Engineer: This site on an SMI1/KNR4 family protein from Enterobacterales mixes exposed backbone with aromatic and acidic side chains, so a binder has to replace the water around polar groups while covering greasy ones. Our binder is a 68-residue minibinder.

The target is: MRFFIGDDGYPSIEANGDFRILIDFLKDDIQRSIYGVNEFIEACKLVRSGSLPFWEGTGNSHTITIKPNGVEIFNEYTEESMIVSSIDEFEGYLEKWKHLISNTSSL

The starting design is: GVPPNLVLARGGPDFVVVTVFPPPGASEEEIERAREEAERLQRELDQMDPEEREEAIEEVRAERRRAR

Structure prediction before any mutation:
């Protein structure tokens, strides 16, 4: 999986097709919103710490369900889903996206 | 343009939050309209028990699928 800035100046990800739903969530729901990516990172921390038993957020395009044993990303329009096997892995993708969009905001 | 992302979140029986994620480029009018909707939904959900909230959230998801 490779995070990069495309020729048009927008953040993008190159990965195999197994990650398409994750990529669509990052690009379509979070986009370049630092506030948005931080809210999902906080949700990860709340469930990991046990402050919440789960966190389910329904946005305009996707529903993210964070549980102690993993994260589901569900696309409301296609009704397709994928599972990230741990909160730490999902938060890792959010952190990489955050760093990428932070750099494009500087440019 | 693209409307601000309005996220309806829940976690456990006593946690429900409606939040607006404004993307770069959203107009002030679009953001304000989304915040008013979020506040209305928050008030409605706060008055429900956990089972009513679950049903209401599922209804919102179904409406979003139909509106696309």
């Amino acid at each position: 999986m490779r995070f990069f800035i495309g020729d048009d100046g927008y953040p993008s990800i190159e990965a195999n097709g197994d990650f398409r739903i994750l990529i669509d969530f990052l690009k379509d729901d979070i986009q370049r919103s630092i506030y948005g990516v931080n809210e999902f990172i906080e949700a990860c921390k709340l469930v990991r710490s046990g402050s919440l038993p789960f966190w389910e957020g329904t946005g305009n395009s996707h529903t993210i369900t964070i549980k102690p044993n993993g994260v589901e990303i569900f696309n409301e329009y296609t009704e397709e889903s994928m599972i990230v096997s741990s909160i730490d892995e999902f938060e890792g993708y959010l952190e990489k996206w955050k760093h990428l969009i932070s750099n494009t905001s500087s440019l | 343009g693209v409307p601000p992302n309005l996220v309806l979140a829940r976690g456990g029986p006593d946690f429900v939050v409606v939040t607006v994620f404004p993307p770069p480029g959203a107009s002030e009018e679009e953001i304000e309209r989304a915040r008013e909707e979020a506040e209305r939904l928050q008030r409605e959900l706060d008055q429900m028990d956990p089972e009513e909230r679950e049903e209401a959230i599922e209804e919102v998801r179904a409406e979003r699928r139909r509106a696309r």

Analyst: Nothing here is measured: the structures and all effects on binding are computed predictions. At the start, the binder's first strand pairs with the backbone of target E56 and T58. Its second strand lays phenylalanines on the surface, and arginines from its second helix reach target E76. Each design is compared with the baseline, the best one so far.

Engineer: Describe the change in predicted affinity from the binder edit F21Y.

Analyst: Predicted affinity falls. Binder F21, on the second strand, rests against target Y35, G36, E39 and F40. The added hydroxyl may suit that helical patch poorly, but the variant has no reliable bound structure to confirm it.

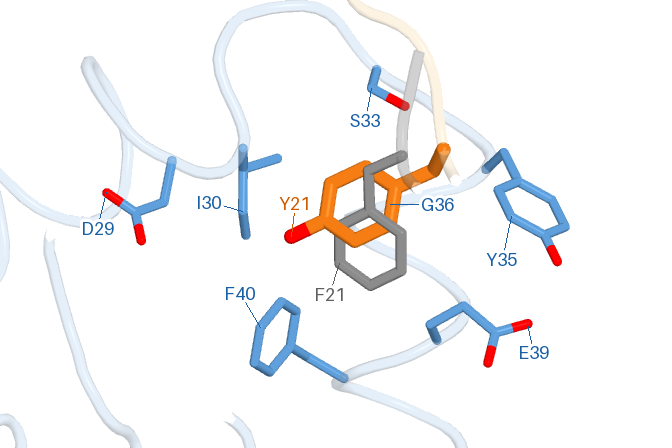
F21Y near target Y35, G36, E39 and F40, with the old side chain gray, the new one orange and target residues blue. In every panel, a dashed line is a polar contact in that particular model; the text counts only contacts that most of the models share.

Engineer: Would swapping the baseline for F21L improve our hit?

Analyst: No, it is a predicted setback. Leucine stays hydrophobic but lacks the broad ring that covers target Y35 and F40. Its placement is uncertain, so I can only infer that shape matters as well as greasiness.

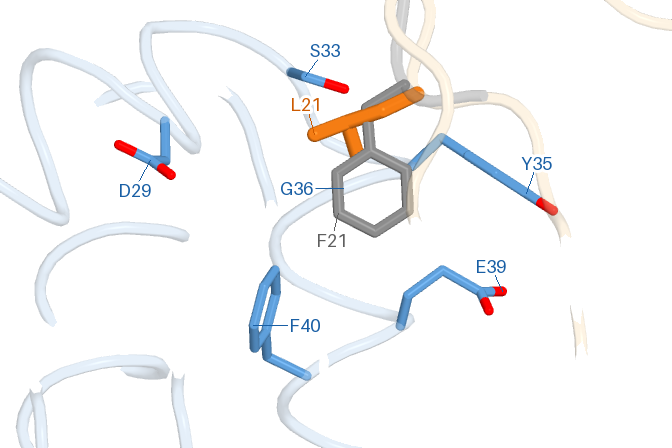
F21L beside target Y35, G36, E39 and F40.

Engineer: So if I introduce N5E and F21W, does binding go down?

Analyst: Yes, predicted binding drops. Binder N5, on the first strand, hydrogen-bonds to the backbone of target N60. Glutamate lacks its amide donor, and tryptophan may be too bulky for position 21. With no dependable model of the complex, either could be responsible.

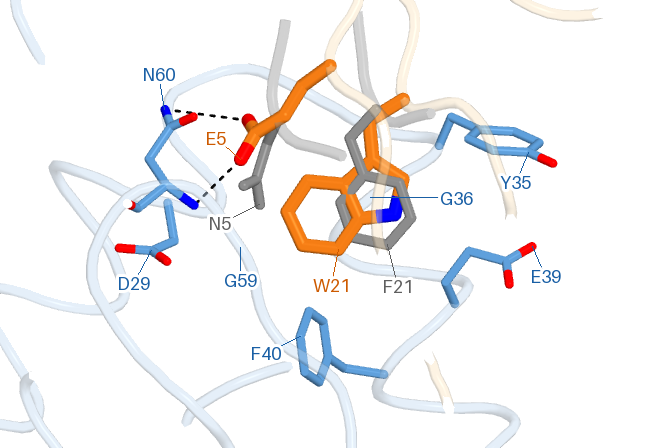
F21W and N5E with target D29, Y35, F40 and N60.

Engineer: How does predicted affinity change with G12V and R64Y?

Analyst: It falls. Binder G12 only grazes target P53 and F54, while binder R64, on the second helix, hydrogen-bonds to the backbone of target G59. Valine restricts the backbone and tyrosine removes a charge, but the new contacts are too uncertain to separate these effects.

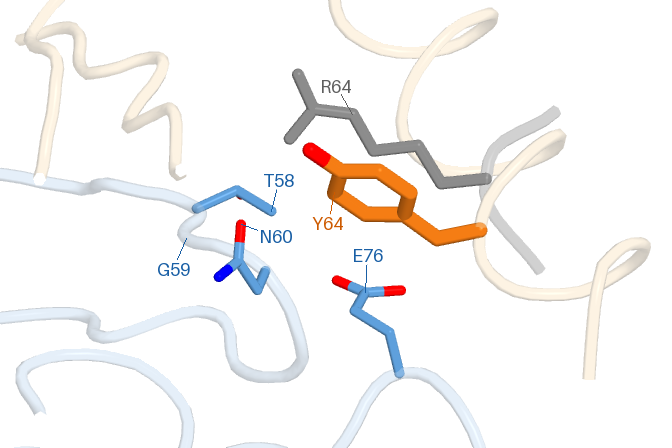
R64Y near target T58, G59, N60 and E76.

Engineer: Would G11I improve on the baseline?

Analyst: No, the prediction is a lateral change. Glycine at this first-strand position makes little contact, and isoleucine reaches target L52. However, binder F15 loses its own contact with L52, among other shifts, so gains and losses may cancel. The start remains the baseline.

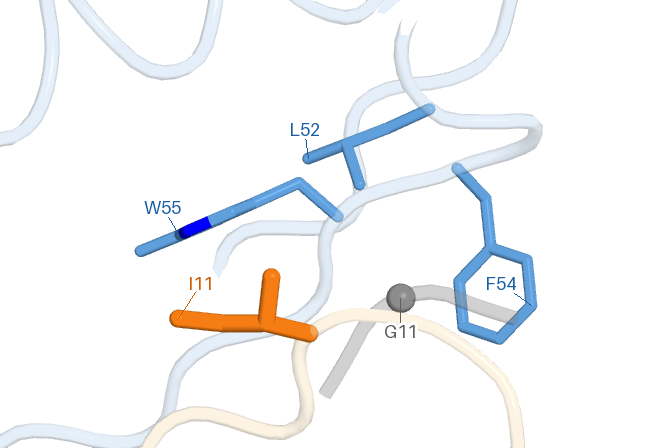
G11I beside target L52, F54 and W55.

Engineer: If I introduce N5M and P22A, does binding go down?

Analyst: Yes, it is predicted to drop. Methionine cannot reproduce asparagine's hydrogen bond to the backbone of target N60, and alanine may loosen the binder loop near target S33 and Y35. Both are inferences, since the binding arrangement is unresolved.

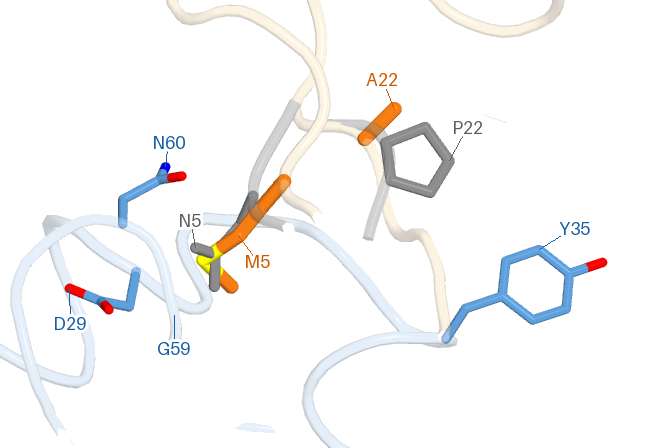
N5M and P22A with target D29, Y35, G59 and N60.

Engineer: Describe the effect of G12Y, P24W and R61H.

Analyst: Predicted affinity falls. Binder R61 lies against target T58, hydrogen-bonds to T63 and forms a salt bridge with E76, a job that a shorter, mostly neutral histidine would struggle to do. But binder P24, resting on target R32, and the flexible G12 also become large aromatics, and no trustworthy structure apportions the loss.

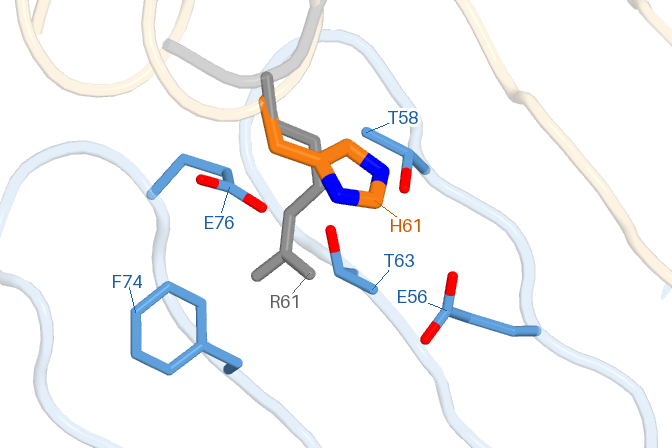
R61H, overlaid on the earlier design's pose, near target T58, T63 and E76.

Engineer: Would swapping to P3I, L6V and G11F improve our hit?

Analyst: Yes, it is a large predicted improvement. In the binder's opening loop, P3 only brushes target N60, whereas I3 makes a backbone hydrogen bond to target Q31. Binder V6 keeps leucine's backbone bond to target N60. Binder F11 covers target L52 and W55, though binder F15 loses L52, and the loop at binder P23 and P24 gains contacts with target Q31 and R32. No single edit can take the credit, and all three enter the baseline.

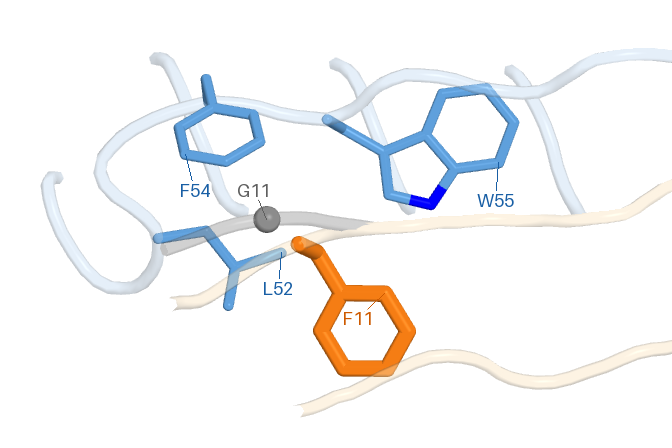
G11F beside target L52, F54 and W55.

Engineer: So if I add V2P, does binding go down?

Analyst: No, predicted binding goes up, and V2P is carried forward. Both residues only skim target Q31, and binder P24 loses its backbone bond to target R32, so the contacts don't explain the gain. Proline may stiffen the opening loop usefully.

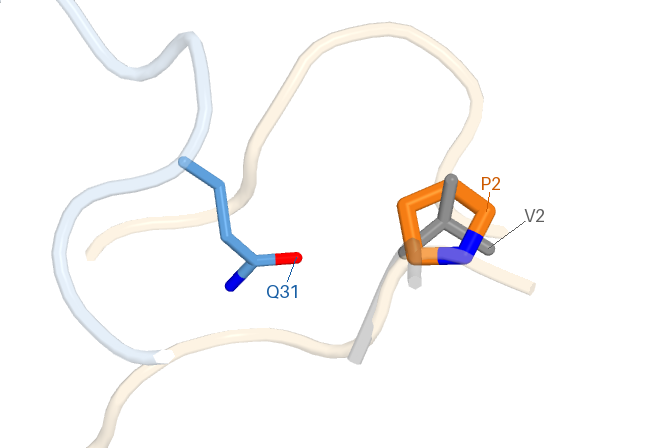
V2P near target Q31.

Engineer: What happens to predicted affinity with L8Y, F21G and R64P?

Analyst: It falls sharply, and the variant cannot be placed reliably. Binder L8 pairs backbone to backbone with target T58. Glycine removes the ring covering target Y35, G36 and E39, while proline removes the arginine bonding to target T58 and G59 and may distort the binder's helix. Any of the edits could contribute.

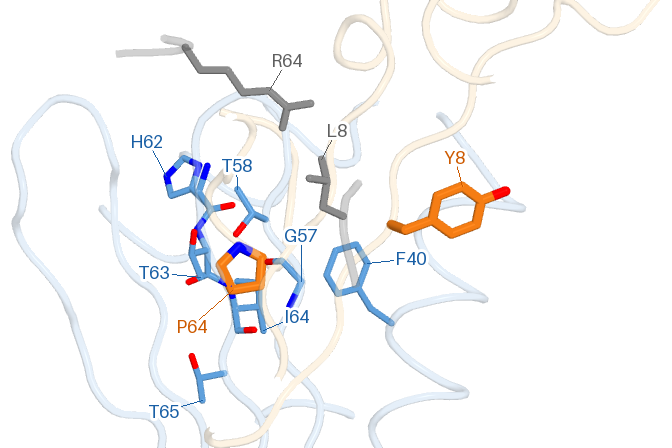
L8Y and R64P, overlaid on the earlier design's pose, with target G57, T58 and T63.

Engineer: Would P22A alone improve on the baseline?

Analyst: No, a setback is predicted. Proline and alanine both make only glancing contact with target S33, so the interface offers no explanation. Proline's rigidity may help position the neighboring binder residues P23 and P24.

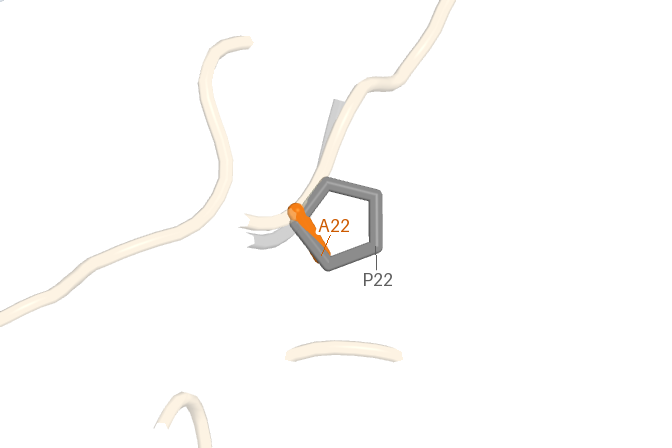
P22A, with no target residue close enough to be drawn.

Engineer: If I introduce V7N and R65L, does binding go down?

Analyst: Yes, modelled binding drops steeply. Binder V7 sits over target G57, and asparagine keeps that contact while adding hydrogen bonds to the backbone of target T58 and G59. Leucine at binder position 65 still touches target Y77 but loses the salt bridge and hydrogen bond to target E76. That loss, or the cost of stripping water from asparagine, may outweigh the new bonds.

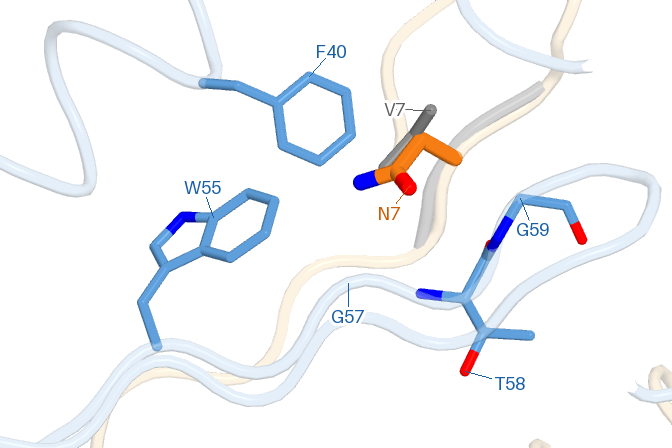
V7N near target G57, T58 and G59.

Engineer: Describe the change from L8Y, R10V and F11L.

Analyst: Predicted affinity falls a long way. These first-strand edits preserve the backbone pairing, and leucine still reaches target L52 and W55. Valine, however, gives up binder R10's salt bridge with target E56, and binder R61 lets go of target T63. Lost polar contacts are a plausible cause, though no edit is isolated.

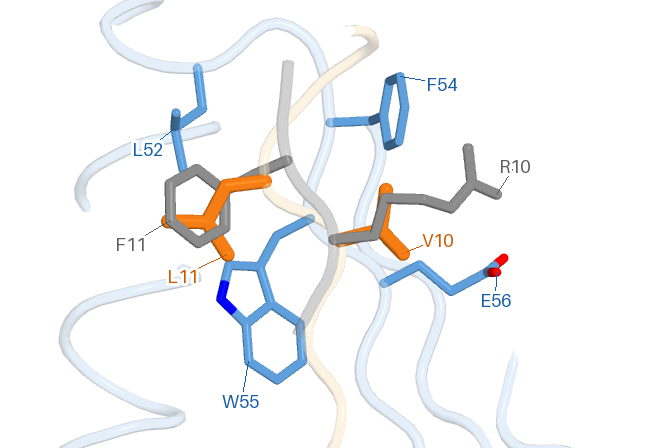
R10V and F11L with target L52, F54, W55 and E56.

Engineer: Would swapping to I3R and F11G improve our hit?

Analyst: Yes, an improvement is predicted, and both edits join the baseline. Binder R3 keeps the backbone bond to target Q31 and also leans on target N60. Glycine gives up the ring's contacts with target L52 and W55, but binder F15 now covers both. That suggests position 11 needs no ring when F15 serves the patch, though it doesn't show that glycine itself helps.

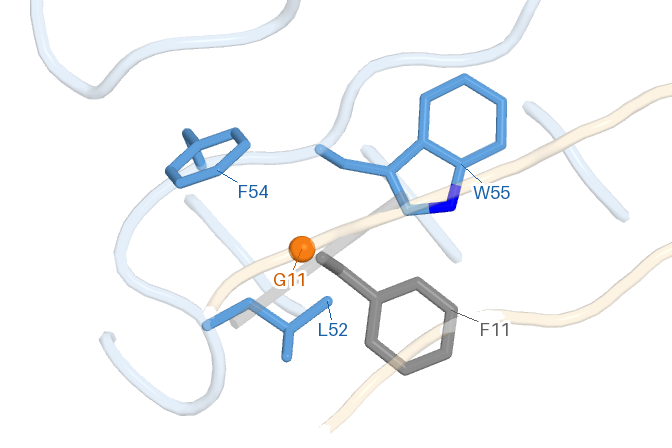
F11G beside target L52, F54 and W55.

Engineer: So with P2V, L8F and F15H, does binding go down?

Analyst: Yes, the predicted drop is large. The more polar histidine makes no stable contact where binder F15 covers target L52 and W55. Binder F8 still pairs with target T58, but binder V6 loses its bond to target N60, and P2V undoes a favorable edit near target Q31. The uncovered patch may therefore be only part of the cause.

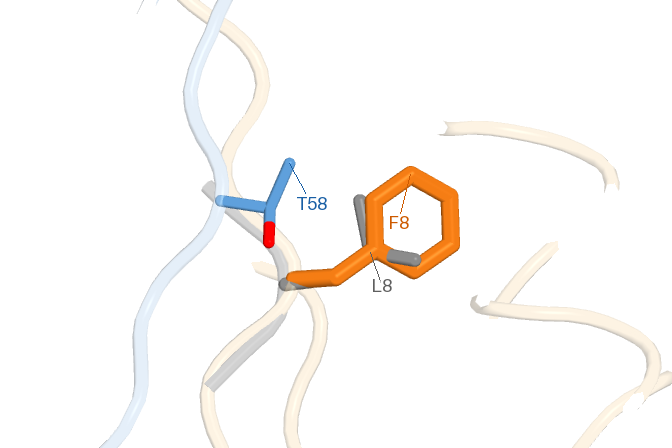
L8F near target T58.

Engineer: How does predicted affinity respond to A9Y?

Analyst: It falls sharply. Both alanine and tyrosine touch target W55 from the first strand, but with tyrosine, binder F15 loses W55. Binder R64 and R65 also lose hydrogen bonds to target Y77 and E76, respectively. The larger ring probably crowds a snug spot and shifts the binder.

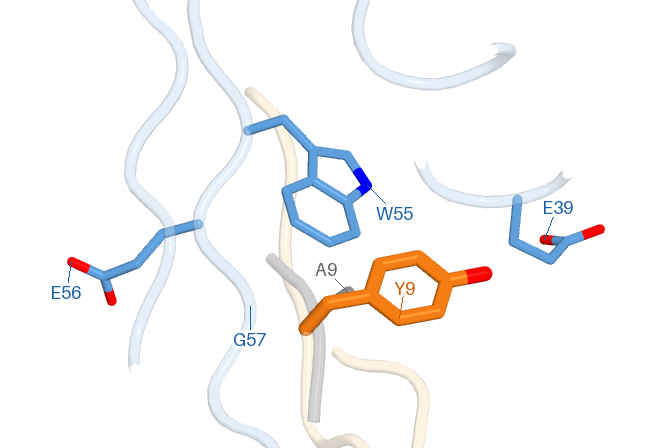
A9Y among target E39, W55, E56 and G57.

Engineer: Would R10P improve on the baseline?

Analyst: No, it is a major predicted setback. Binder R10 lies against target F54 and holds target E56 by both backbone pairing and a salt bridge. Proline has neither a backbone NH nor a charge, and touches target W55 instead. Binder F15 also leaves target L52 and W55, which suggests the disruption spreads to the second strand.

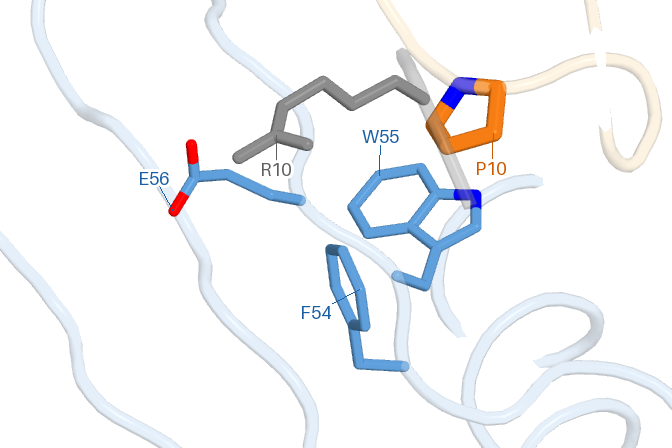
R10P beside target F54, W55 and E56.

Engineer: Which design ranks best overall?

Analyst: The one reached through I3R and F11G. It differs from the start by V2P, P3R and L6V, its predicted binding is far better, and its interface is modelled with confidence.

Its sequence is: GPRPNVVLARGGPDFVVVTVFPPPGASEEEIERAREEAERLQRELDQMDPEEREEAIEEVRAERRRAR

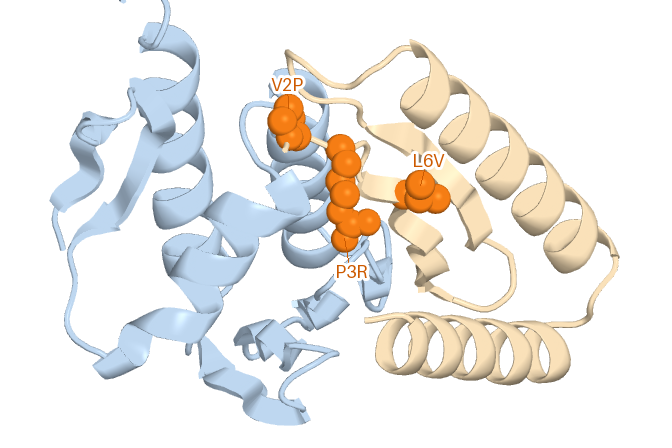
The final complex, with the target pale blue, the binder pale orange and side chains that differ from the start as orange spheres.

Engineer: What does this target want from a binder?

Analyst: The predictions favor a strand paired with the backbone of target E56 and T58, carrying a small side chain at binder position 9 and arginine at 10. Binder V7 and L8 are best retained, although their replacements only appear alongside other edits. Phenylalanine is favored at binder position 21, against the target helix at Y35, and at 15, over target L52 and W55.

Around that core, they favor binder arginines at 61 and 65 for target E76, and hydrogen-bond donors at 5 and 64 for the target backbone around G59 and N60. Those preferences, like those for binder R3, V6 and F15, rest on combined edits. Prolines at binder positions 2 and 22 are each favored despite making little contact.

They argue against proline at binder position 10, bulk at 9, tyrosine or leucine at 21, and giving up the salt bridges to target E56 and E76. A new contact needs weighing against whatever it displaces.